# Designing a minibinder for a Weissella phosphoesterase

Target, a phosphoesterase from Weissella: MALEYLTFYQGNLATGFDYIYAKKVENHAFYINAPASLDAAIMDITAESFDFSQENQRNILTDKDLRQFSSVWQNITFQWPNIERQLELITADWQPEYQQQSPGPVKEWGLTVKRDNEEKPYQIIGYNDYPENFSQFVQWLNSYAGGKLR

Starting binder: LSDRELLERVKEVLERVLKRLKKKGEVKKYMAVIIGDSLYVHFIARDEEEVTRKLRREADKRGYRLSVNLVEEMGGGWIFVSVQVEKA

Modelled complex:
């Protein structure tokens, strides 16, 4: 079952949200890391609101551009099969919801995955609670920033 | 109604207030979520005390206590507030 896209976010309203978005478009795949420091609009980064057809024409960035922005989108076509495999392996036992009561502000995260054999995307939402391997997942997903293979 | 269903009704009421205030420009963003037996509400506003008072009034009417977890200035006159609503 081929991966069409994934989105991941974490944060809260006070700090803003870090976003990671990876999408296959025809024969190419693209990755965006948009930390809250870049003032990226939450809703403008979702798969449904982002027009990668325009980005395809300008998706090659210089090393200087990549060093200046951690949220720089990039062409990850060659990494896509590994992303499909690692996503499935790392999240295999994840539950649809994670939540834990806390006396303080709520920290939020979410993962949305769409595969080609499914009518609707699959979503996991977390509030102050995490799967045991959450740090591994975040570290792995961030490892694609800057075009490096992991 | 069960305790969870009553708390869901409180959540809906507070969200309606915040949605109205957001449409008026008094609230920039908000979220609400029930975790266990507590309702957590976050919002960003310029006059955070007035928004908090409006939310507390609605919670008080329904037998719930609103407590403030955090108030933090964000710049541009915007203030982040985290509140928690529990049965009194």
């Amino acid at each position: 079952m081929a991966l069409e896209y994934l989105t991941f976010y974490q944060g809260n309203l006070a700090t803003g949200f870090d976003y990671i978005y990876a999408k296959k478009v025809e024969n190419h795949a693209f990755y965006i890391n948009a930390p809250a420091s870049l003032d990226a609009a939450i809703m403008d980064i979702t798969a449904e609101s982002f027009d990668f057809s325009q980005e395809n024409q300008r998706n090659i960035l210089t090393d200087k551009d990549l060093r200046q922005f951690s949220s720089v989108w990039q062409n990850i076509t060659f990494q896509w099969p590994n992303i499909e495999r690692q996503l499935e392996l790392i999240t295999a036992d994840w539950q649809p919801e994670y939540q834990q009561q806390s006396p303080g502000p709520v920290k939020e995260w979410g993962l949305t995955v769409k595969r080609d054999n499914e009518e609707k995307p699959y979503q996991i939402i977390g509030y102050n609670d995490y799967p045991e391997n959450f740090s591994q997942f975040v570290q792995w997903l961030n490892s694609y920033a800057g075009g490096k293979l992991r | 109604l069960s305790d969870r269903e009553l708390l869901e009704r409180v959540k809906e009421v507070l969200e309606r207030v915040l949605k109205r205030l957001k449409k008026k420009g008094e609230v920039k963003k908000y979220m609400a979520v029930i975790i266990g037996d507590s309702l957590y509400v976050h919002f960003i506003a310029r006059d955070e005390e007035e928004v908090t008072r409006k939310l507390r009034r609605e919670a008080d009417k329904r037998g719930y206590r609103l407590s403030v977890n955090l108030v933090e200035e964000m710049g541009g006159g915007w203030i982040f507030v985290s509140v928690q609503v529990e049965k009194a």

All structures and binding outcomes here are computed predictions, and none has been measured.

## The binder strands facing target V106

What does M31I/V33A/I35F do to the binder's first strand, where M31 touches target L13, V33 meets target V106 and Y127, and I35 rests on those two and Q99–Q101?

Prediction: The design ranks far worse than the start, which remains the baseline. No reliable pose emerges. Shrinking one hydrophobic side chain while enlarging its neighbour may spoil the fit.

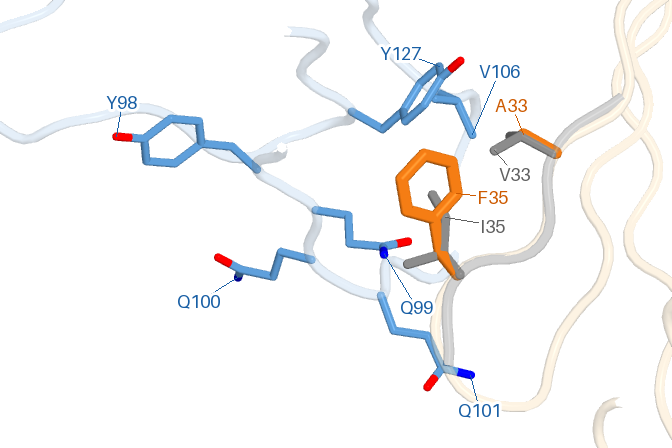
I35F and V33A overlaid on the baseline pose near target Q99–Q101, V106 and Y127, with old side chains gray, new ones orange and target residues blue. Throughout, dashed lines are the polar contacts of just the one model drawn; the text counts only contacts that most of the models share.

How does S38Q/Y40S fare on the second strand, where binder S38 hydrogen-bonds to target Q101, and Y40 lies against target S102 and V106 while bonding to the S102 backbone?

Prediction: It is predicted to bind worse, and its placement is uncertain. Serine probably cannot cover the surface that the tyrosine ring did, though the longer glutamine may also contribute.

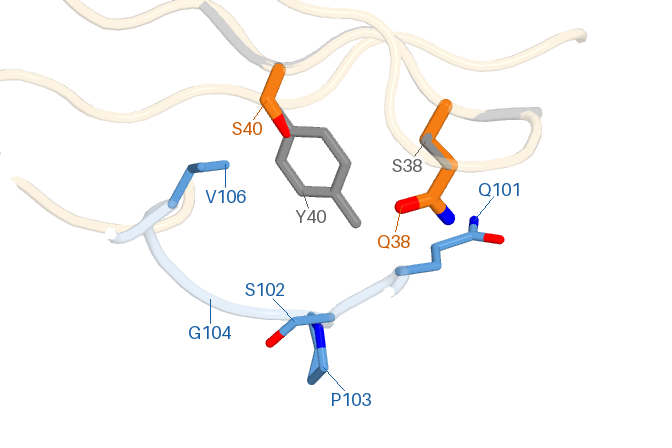
Y40S and S38Q overlaid on the baseline pose beside target Q101, S102 and V106.

What about H42F/F80I? Binder H42 touches target P105 and V106 and hydrogen-bonds to the V106 backbone, while F80, on the fourth strand, covers target L13 and A14.

Prediction: This pair ranks far worse, with no dependable model of the complex. Phenylalanine cannot make the histidine's hydrogen bond, a plausible cost alongside the reshaping of position 80.

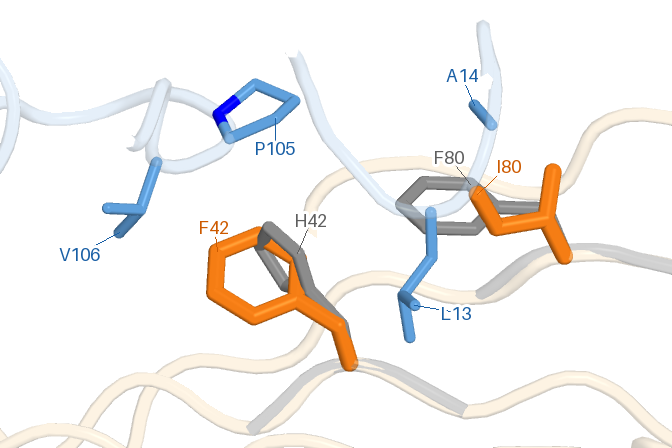
H42F and F80I overlaid on the baseline pose near target L13, A14, P105 and V106.

Where does V33W/H42L lead, replacing the valine against target V106 and Y127 and the histidine bonded to the target's V106 backbone?

Prediction: The design is predicted to bind far worse and finds no convincing pose. Tryptophan may crowd the valine's site, and leucine offers the backbone no polar partner.

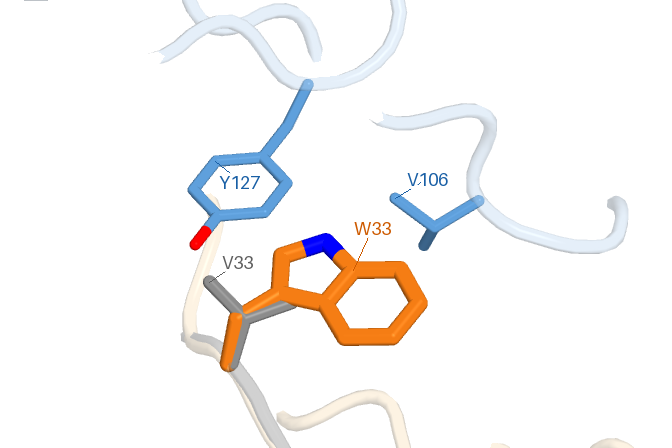
V33W overlaid on the baseline pose beside target V106 and Y127.

## The outer strands and the sheet's centre

What follows from I34V/E72D/S82N? Binder I34 and E72 only graze target Q99 and A14, respectively, while S82, on the fourth strand, sits against target P105.

Prediction: It ranks far worse, and the docking is unresolved. Asparagine may be too large so close to the proline, but the two conservative mutations cannot be ruled out.

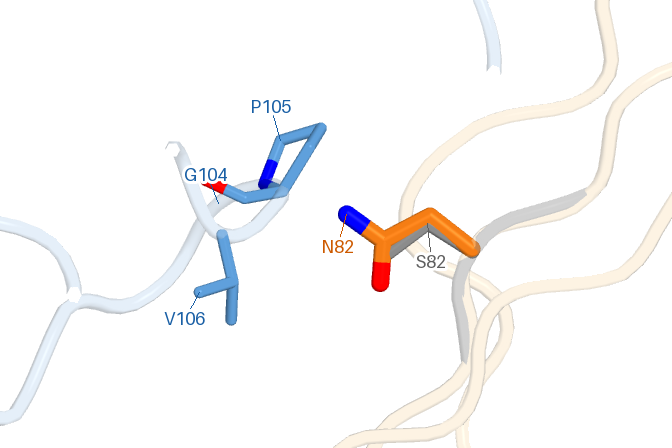
S82N overlaid on the baseline pose near target G104, P105 and V106.

How does G75S/S82V/Q84R compare? Binder G75 has no lasting target contact, S82 meets target P105, and Q84 brushes target S102 and P103.

Prediction: The baseline stays, as this design ranks worse and lacks a trustworthy pose. Valine also adds bulk at 82, which could crowd the target loop, though its effect is not isolated.

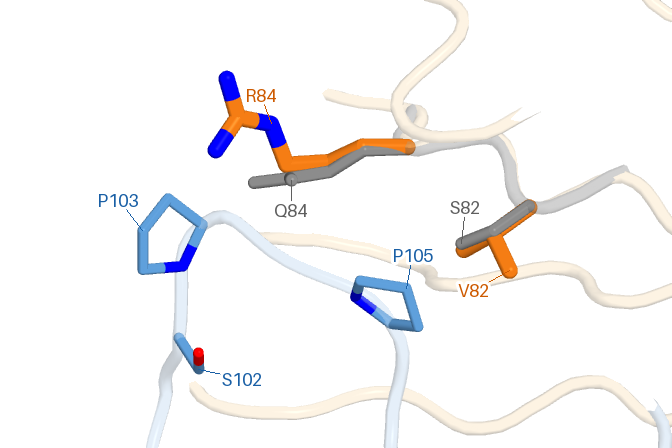
S82V and Q84R overlaid on the baseline pose beside target S102, P103 and P105.

What happens with V33A/E86D, which shortens both the valine touching target V106 and Y127 and a glutamate with no steady target contact?

Prediction: It is predicted to bind far worse, with no secure placement. V33A is the likelier cause, since alanine would leave a gap against those hydrophobic target side chains.

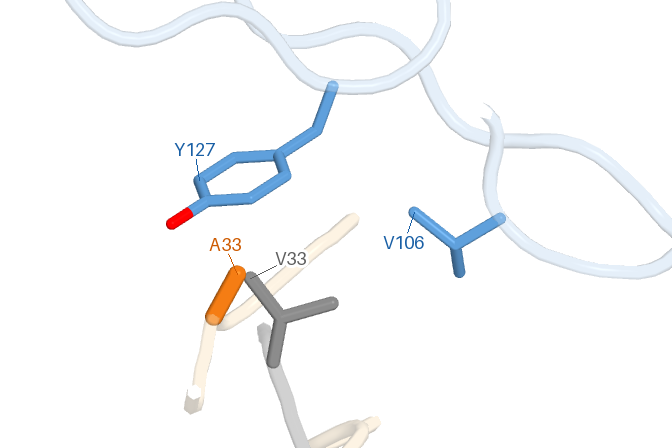
V33A with target V106 and Y127.

What is the effect of I34Y/F80V, given that binder I34 scarcely reaches target Q99 and F80 lies over target L13 and A14?

Prediction: The result ranks far worse and cannot be positioned reliably. Valine may be too short to replace the ring, and tyrosine at 34 could disturb the binder itself.

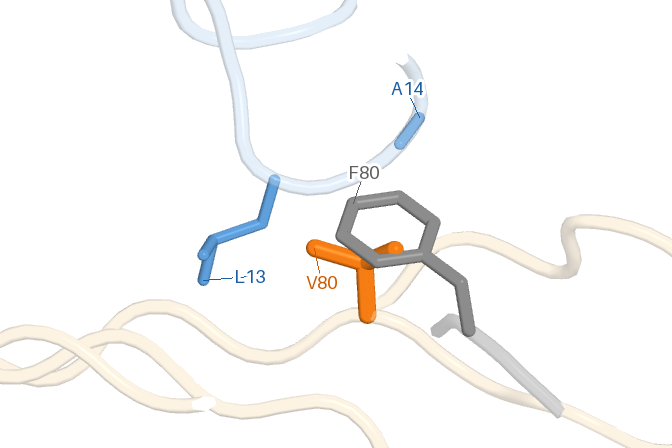
F80V with target L13 and A14.

How does the binder respond to V33Y/I44L, where V33 contacts target V106 and Y127, and I44, on the second strand, contacts target L13?

Prediction: This design is predicted to bind far worse, and its pose is unclear. Tyrosine may overfill position 33, and both mutations remove β-branched residues, which generally suit strands.

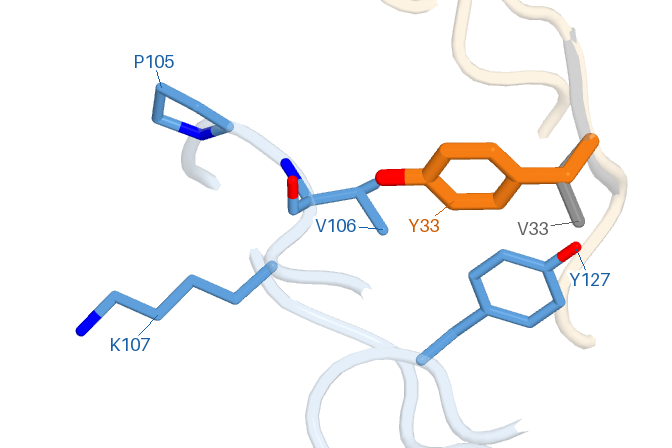
V33Y overlaid on the baseline pose near target P105, V106 and Y127.

What comes of H42L/E86H, exchanging the histidine that meets target P105 and bonds to the V106 backbone, plus a glutamate without regular target contact?

Prediction: It ranks worse, with an uncertain binding arrangement. Each nonpolar replacement at 42 so far belongs to a lower-ranked design, suggesting that the hydrogen bond matters.

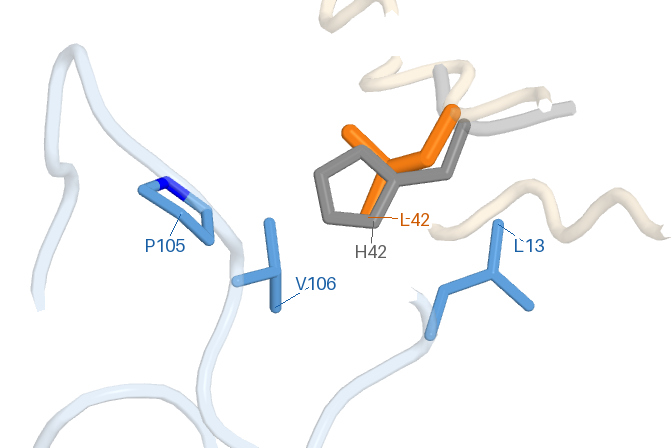
H42L with target L13, P105 and V106.

## The contacts along target Q99–V106

How does S38A/E50K do? Binder S38 hydrogen-bonds to target Q101, while E50, in the second helix, makes no stable contact with the target.

Prediction: The design ranks better, and both mutations enter the baseline. A38 only skims target Q101, and K50 still has no steady contact. The serine's bond seems dispensable, but the contacts do not explain the gain.

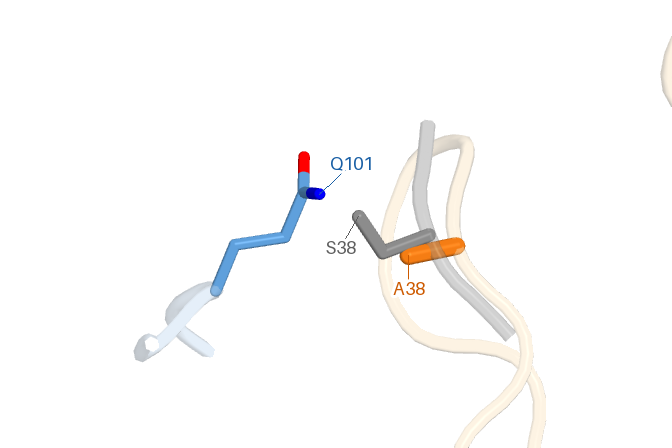
S38A with target Q101.

What does H42N/F80L bring, changing the histidine on target P105 and the V106 backbone, and the ring on target L13 and A14?

Prediction: It is predicted to bind better and becomes the baseline. N42 keeps the backbone hydrogen bond and the P105 contact, while L80 packs against target P105 in place of L13 and A14. Binder M31 now reaches target V106, and S82 bonds to the target's P103 backbone. Meanwhile, binder I35 loses target Q99 and V106, and D37 loses its bond to target Q101.

A compact amide may satisfy the backbone while letting the sheet settle differently, although neither mutation is tested alone.

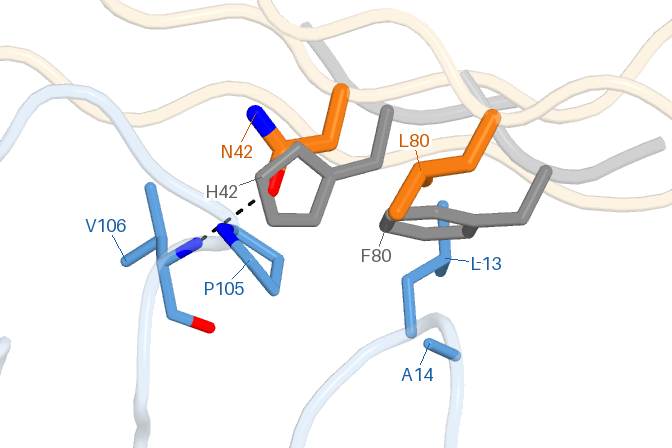
H42N and F80L with target L13, A14, P105 and V106.

What about N42W/N69V? Binder N42 touches target P105 and bonds to the V106 backbone, and N69, on the third strand, rests against target P103.

Prediction: This design ranks far worse and yields no credible pose. Tryptophan is probably too bulky to reproduce the asparagine's bond, and valine removes a polar group beside the target loop.

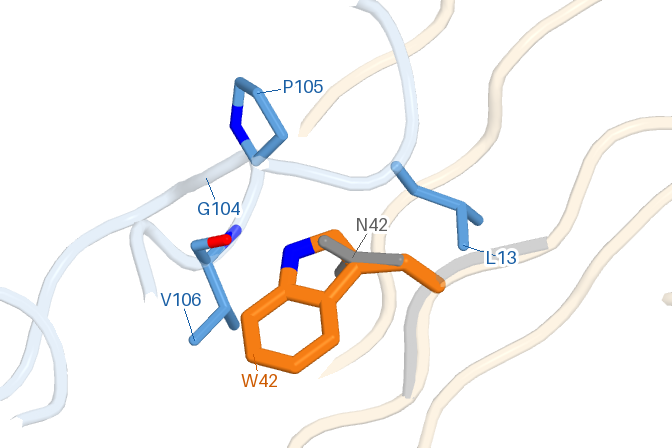
N42W overlaid on the baseline pose near target L13, G104, P105 and V106.

How does M31L/I35V turn out, with binder M31 spanning target L13 and V106 and I35 lying against target Q100 and Q101?

Prediction: Modest as the mutations look, the design is predicted to bind far worse, and its placement is doubtful. Both side chains get shorter, so lost reach is a possible explanation.

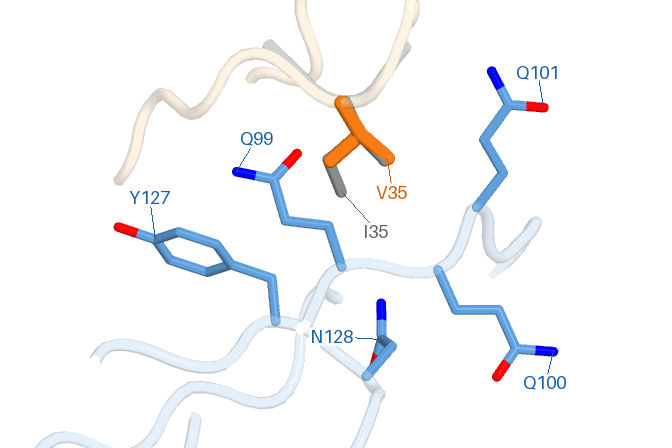
I35V with target Q99–Q101 and Y127.

What does V33P/I34L/I44Y do, where binder V33 meets target V106 and Y127, I34 just brushes target Q99, and I44 touches target L13?

Prediction: It ranks far worse, without a well-defined complex. Proline lacks the backbone NH used in strand pairing and may distort the sheet, while tyrosine could crowd target L13.

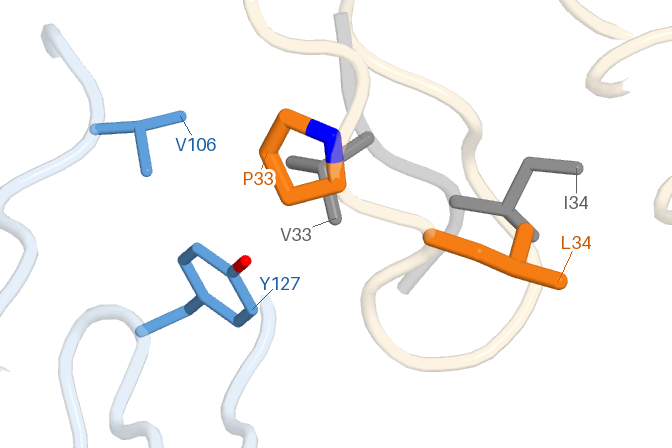
V33P and I34L with target V106 and Y127.

## The target's P103–P105 loop and its flanks

What results from N69D/L80F/S82A? Binder N69 touches target P103, L80 touches target P105, and S82 hydrogen-bonds to the target's P103 backbone.

Prediction: The design ranks better, and these mutations carry forward in the new baseline. D69 keeps its P103 contact and bonds to the target's G104 backbone. The restored F80 covers target L13, A14 and P105, and A82 trades the serine's bond for packing against target G104. Binder I35 regains target Q99, D37 again bonds to target Q101, and Y40 packs against target V106.

A carboxylate suits a backbone NH, and a broad ring beside a small alanine may fit the loop closely. The credit cannot be divided among the three.

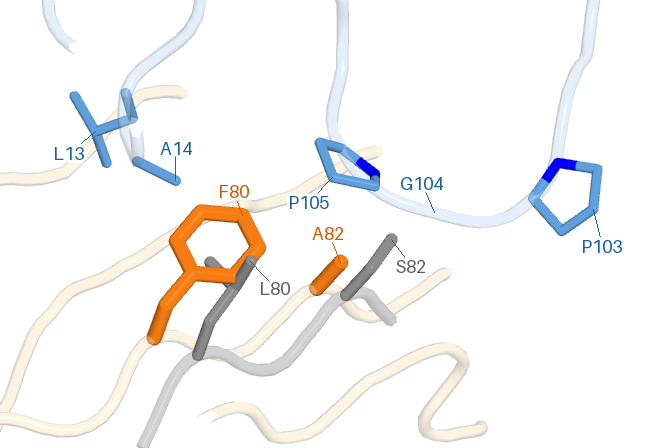
L80F and S82A with target L13, A14 and P103–P105.

How does F80G/A82R fare, replacing the ring over target L13, A14 and P105 and the alanine against target G104?

Prediction: It is predicted to bind far worse, and no dependable pose is found. Glycine removes the hydrophobic cover, and arginine probably has too little room beside the loop.

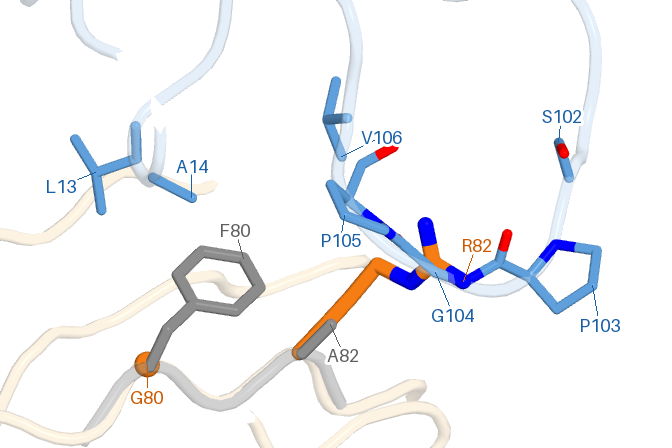
A82R and F80G overlaid on the baseline pose near target L13, A14 and P103–P105.

What changes with I35V/D69Y? Binder I35 lies along target Q99–Q101 and Y127, with a backbone hydrogen bond to Q101, and D69 touches target P103 and bonds to the G104 backbone.

Prediction: The design ranks far worse. V35 keeps only target Q100, and Y69 touches target P103 without the G104 bond. Binder Y40 gains a bond to target Q101 but loses V106, and L70 gains contact with target G104. Binder D37 loses its bond to target Q101, and N42 leaves target L13. The lost packing and hydrogen bonds probably outweigh the additions.

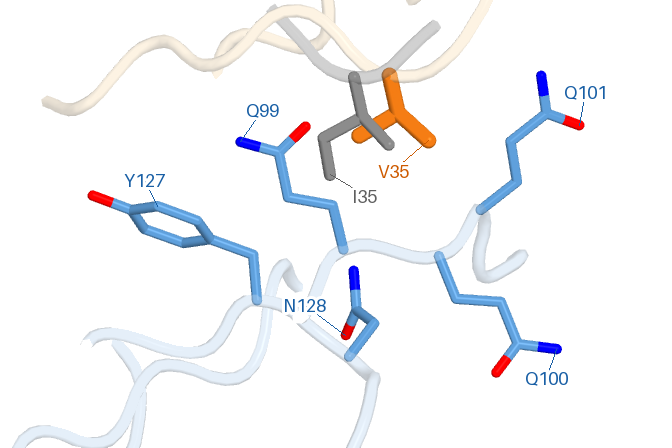
I35V with target Q99–Q101 and Y127.

Where does V33F/D37Q leave the binder, given that V33 sits against target V106 and Y127 and the loop residue D37 hydrogen-bonds to target Q101?

Prediction: It ranks far worse, with the pose in doubt. As with the other aromatic residues at 33, crowding is plausible, and glutamine may also misalign the bond to target Q101.

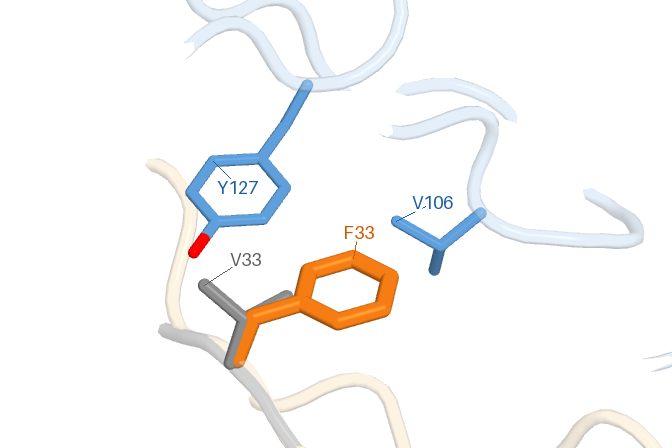
V33F overlaid on the baseline pose beside target V106 and Y127.

## What this target wants from a binder

The best design carries S38A/H42N/E50K/N69D/S82A, ranks far better than the start and has a confidently predicted interface.

Its sequence: LSDRELLERVKEVLERVLKRLKKKGEVKKYMAVIIGDALYVNFIARDEEKVTRKLRREADKRGYRLSVDLVEEMGGGWIFVAVQVEKA

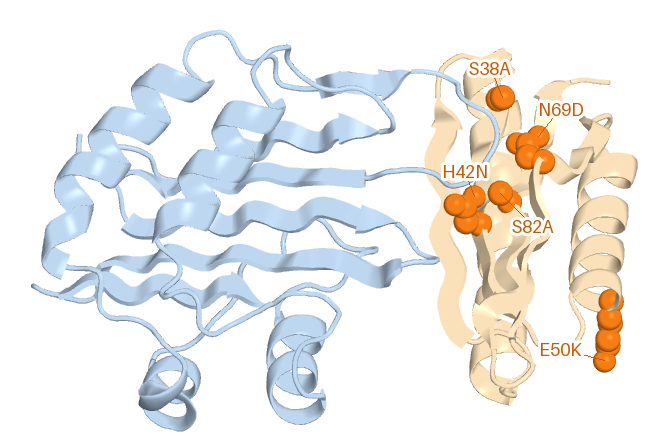
The final complex, with the target pale blue, the binder pale orange and side chains that differ from the start as orange spheres.

The predictions favor a closely fitted hydrophobic sheet. Binder V33 meets target V106 and Y127, I35 lies along target Q99–Q101 and Y127, and M31 reaches target F52 and V106. Binder Y40 covers target Q101 and V106. Around target L13, A14 and P105, the favored binder has F80, with leucine also tolerated there, supported by K29, I44, L70 and M74.

They also favor compact polar side chains that supply hydrogen bonds: binder N42 to the target's V106 backbone, D69 to its G104 backbone and D37 to Q101. Binder position 82 appears to need a small residue, such as alanine, against target G104.

Because mutations always come in combination, individual preferences remain inferences. The predictions argue against shrinking or enlarging binder V33 or I35, placing nonpolar or bulky residues at 42 or 69, using short or β-branched residues at 80, and adding bulk at 82.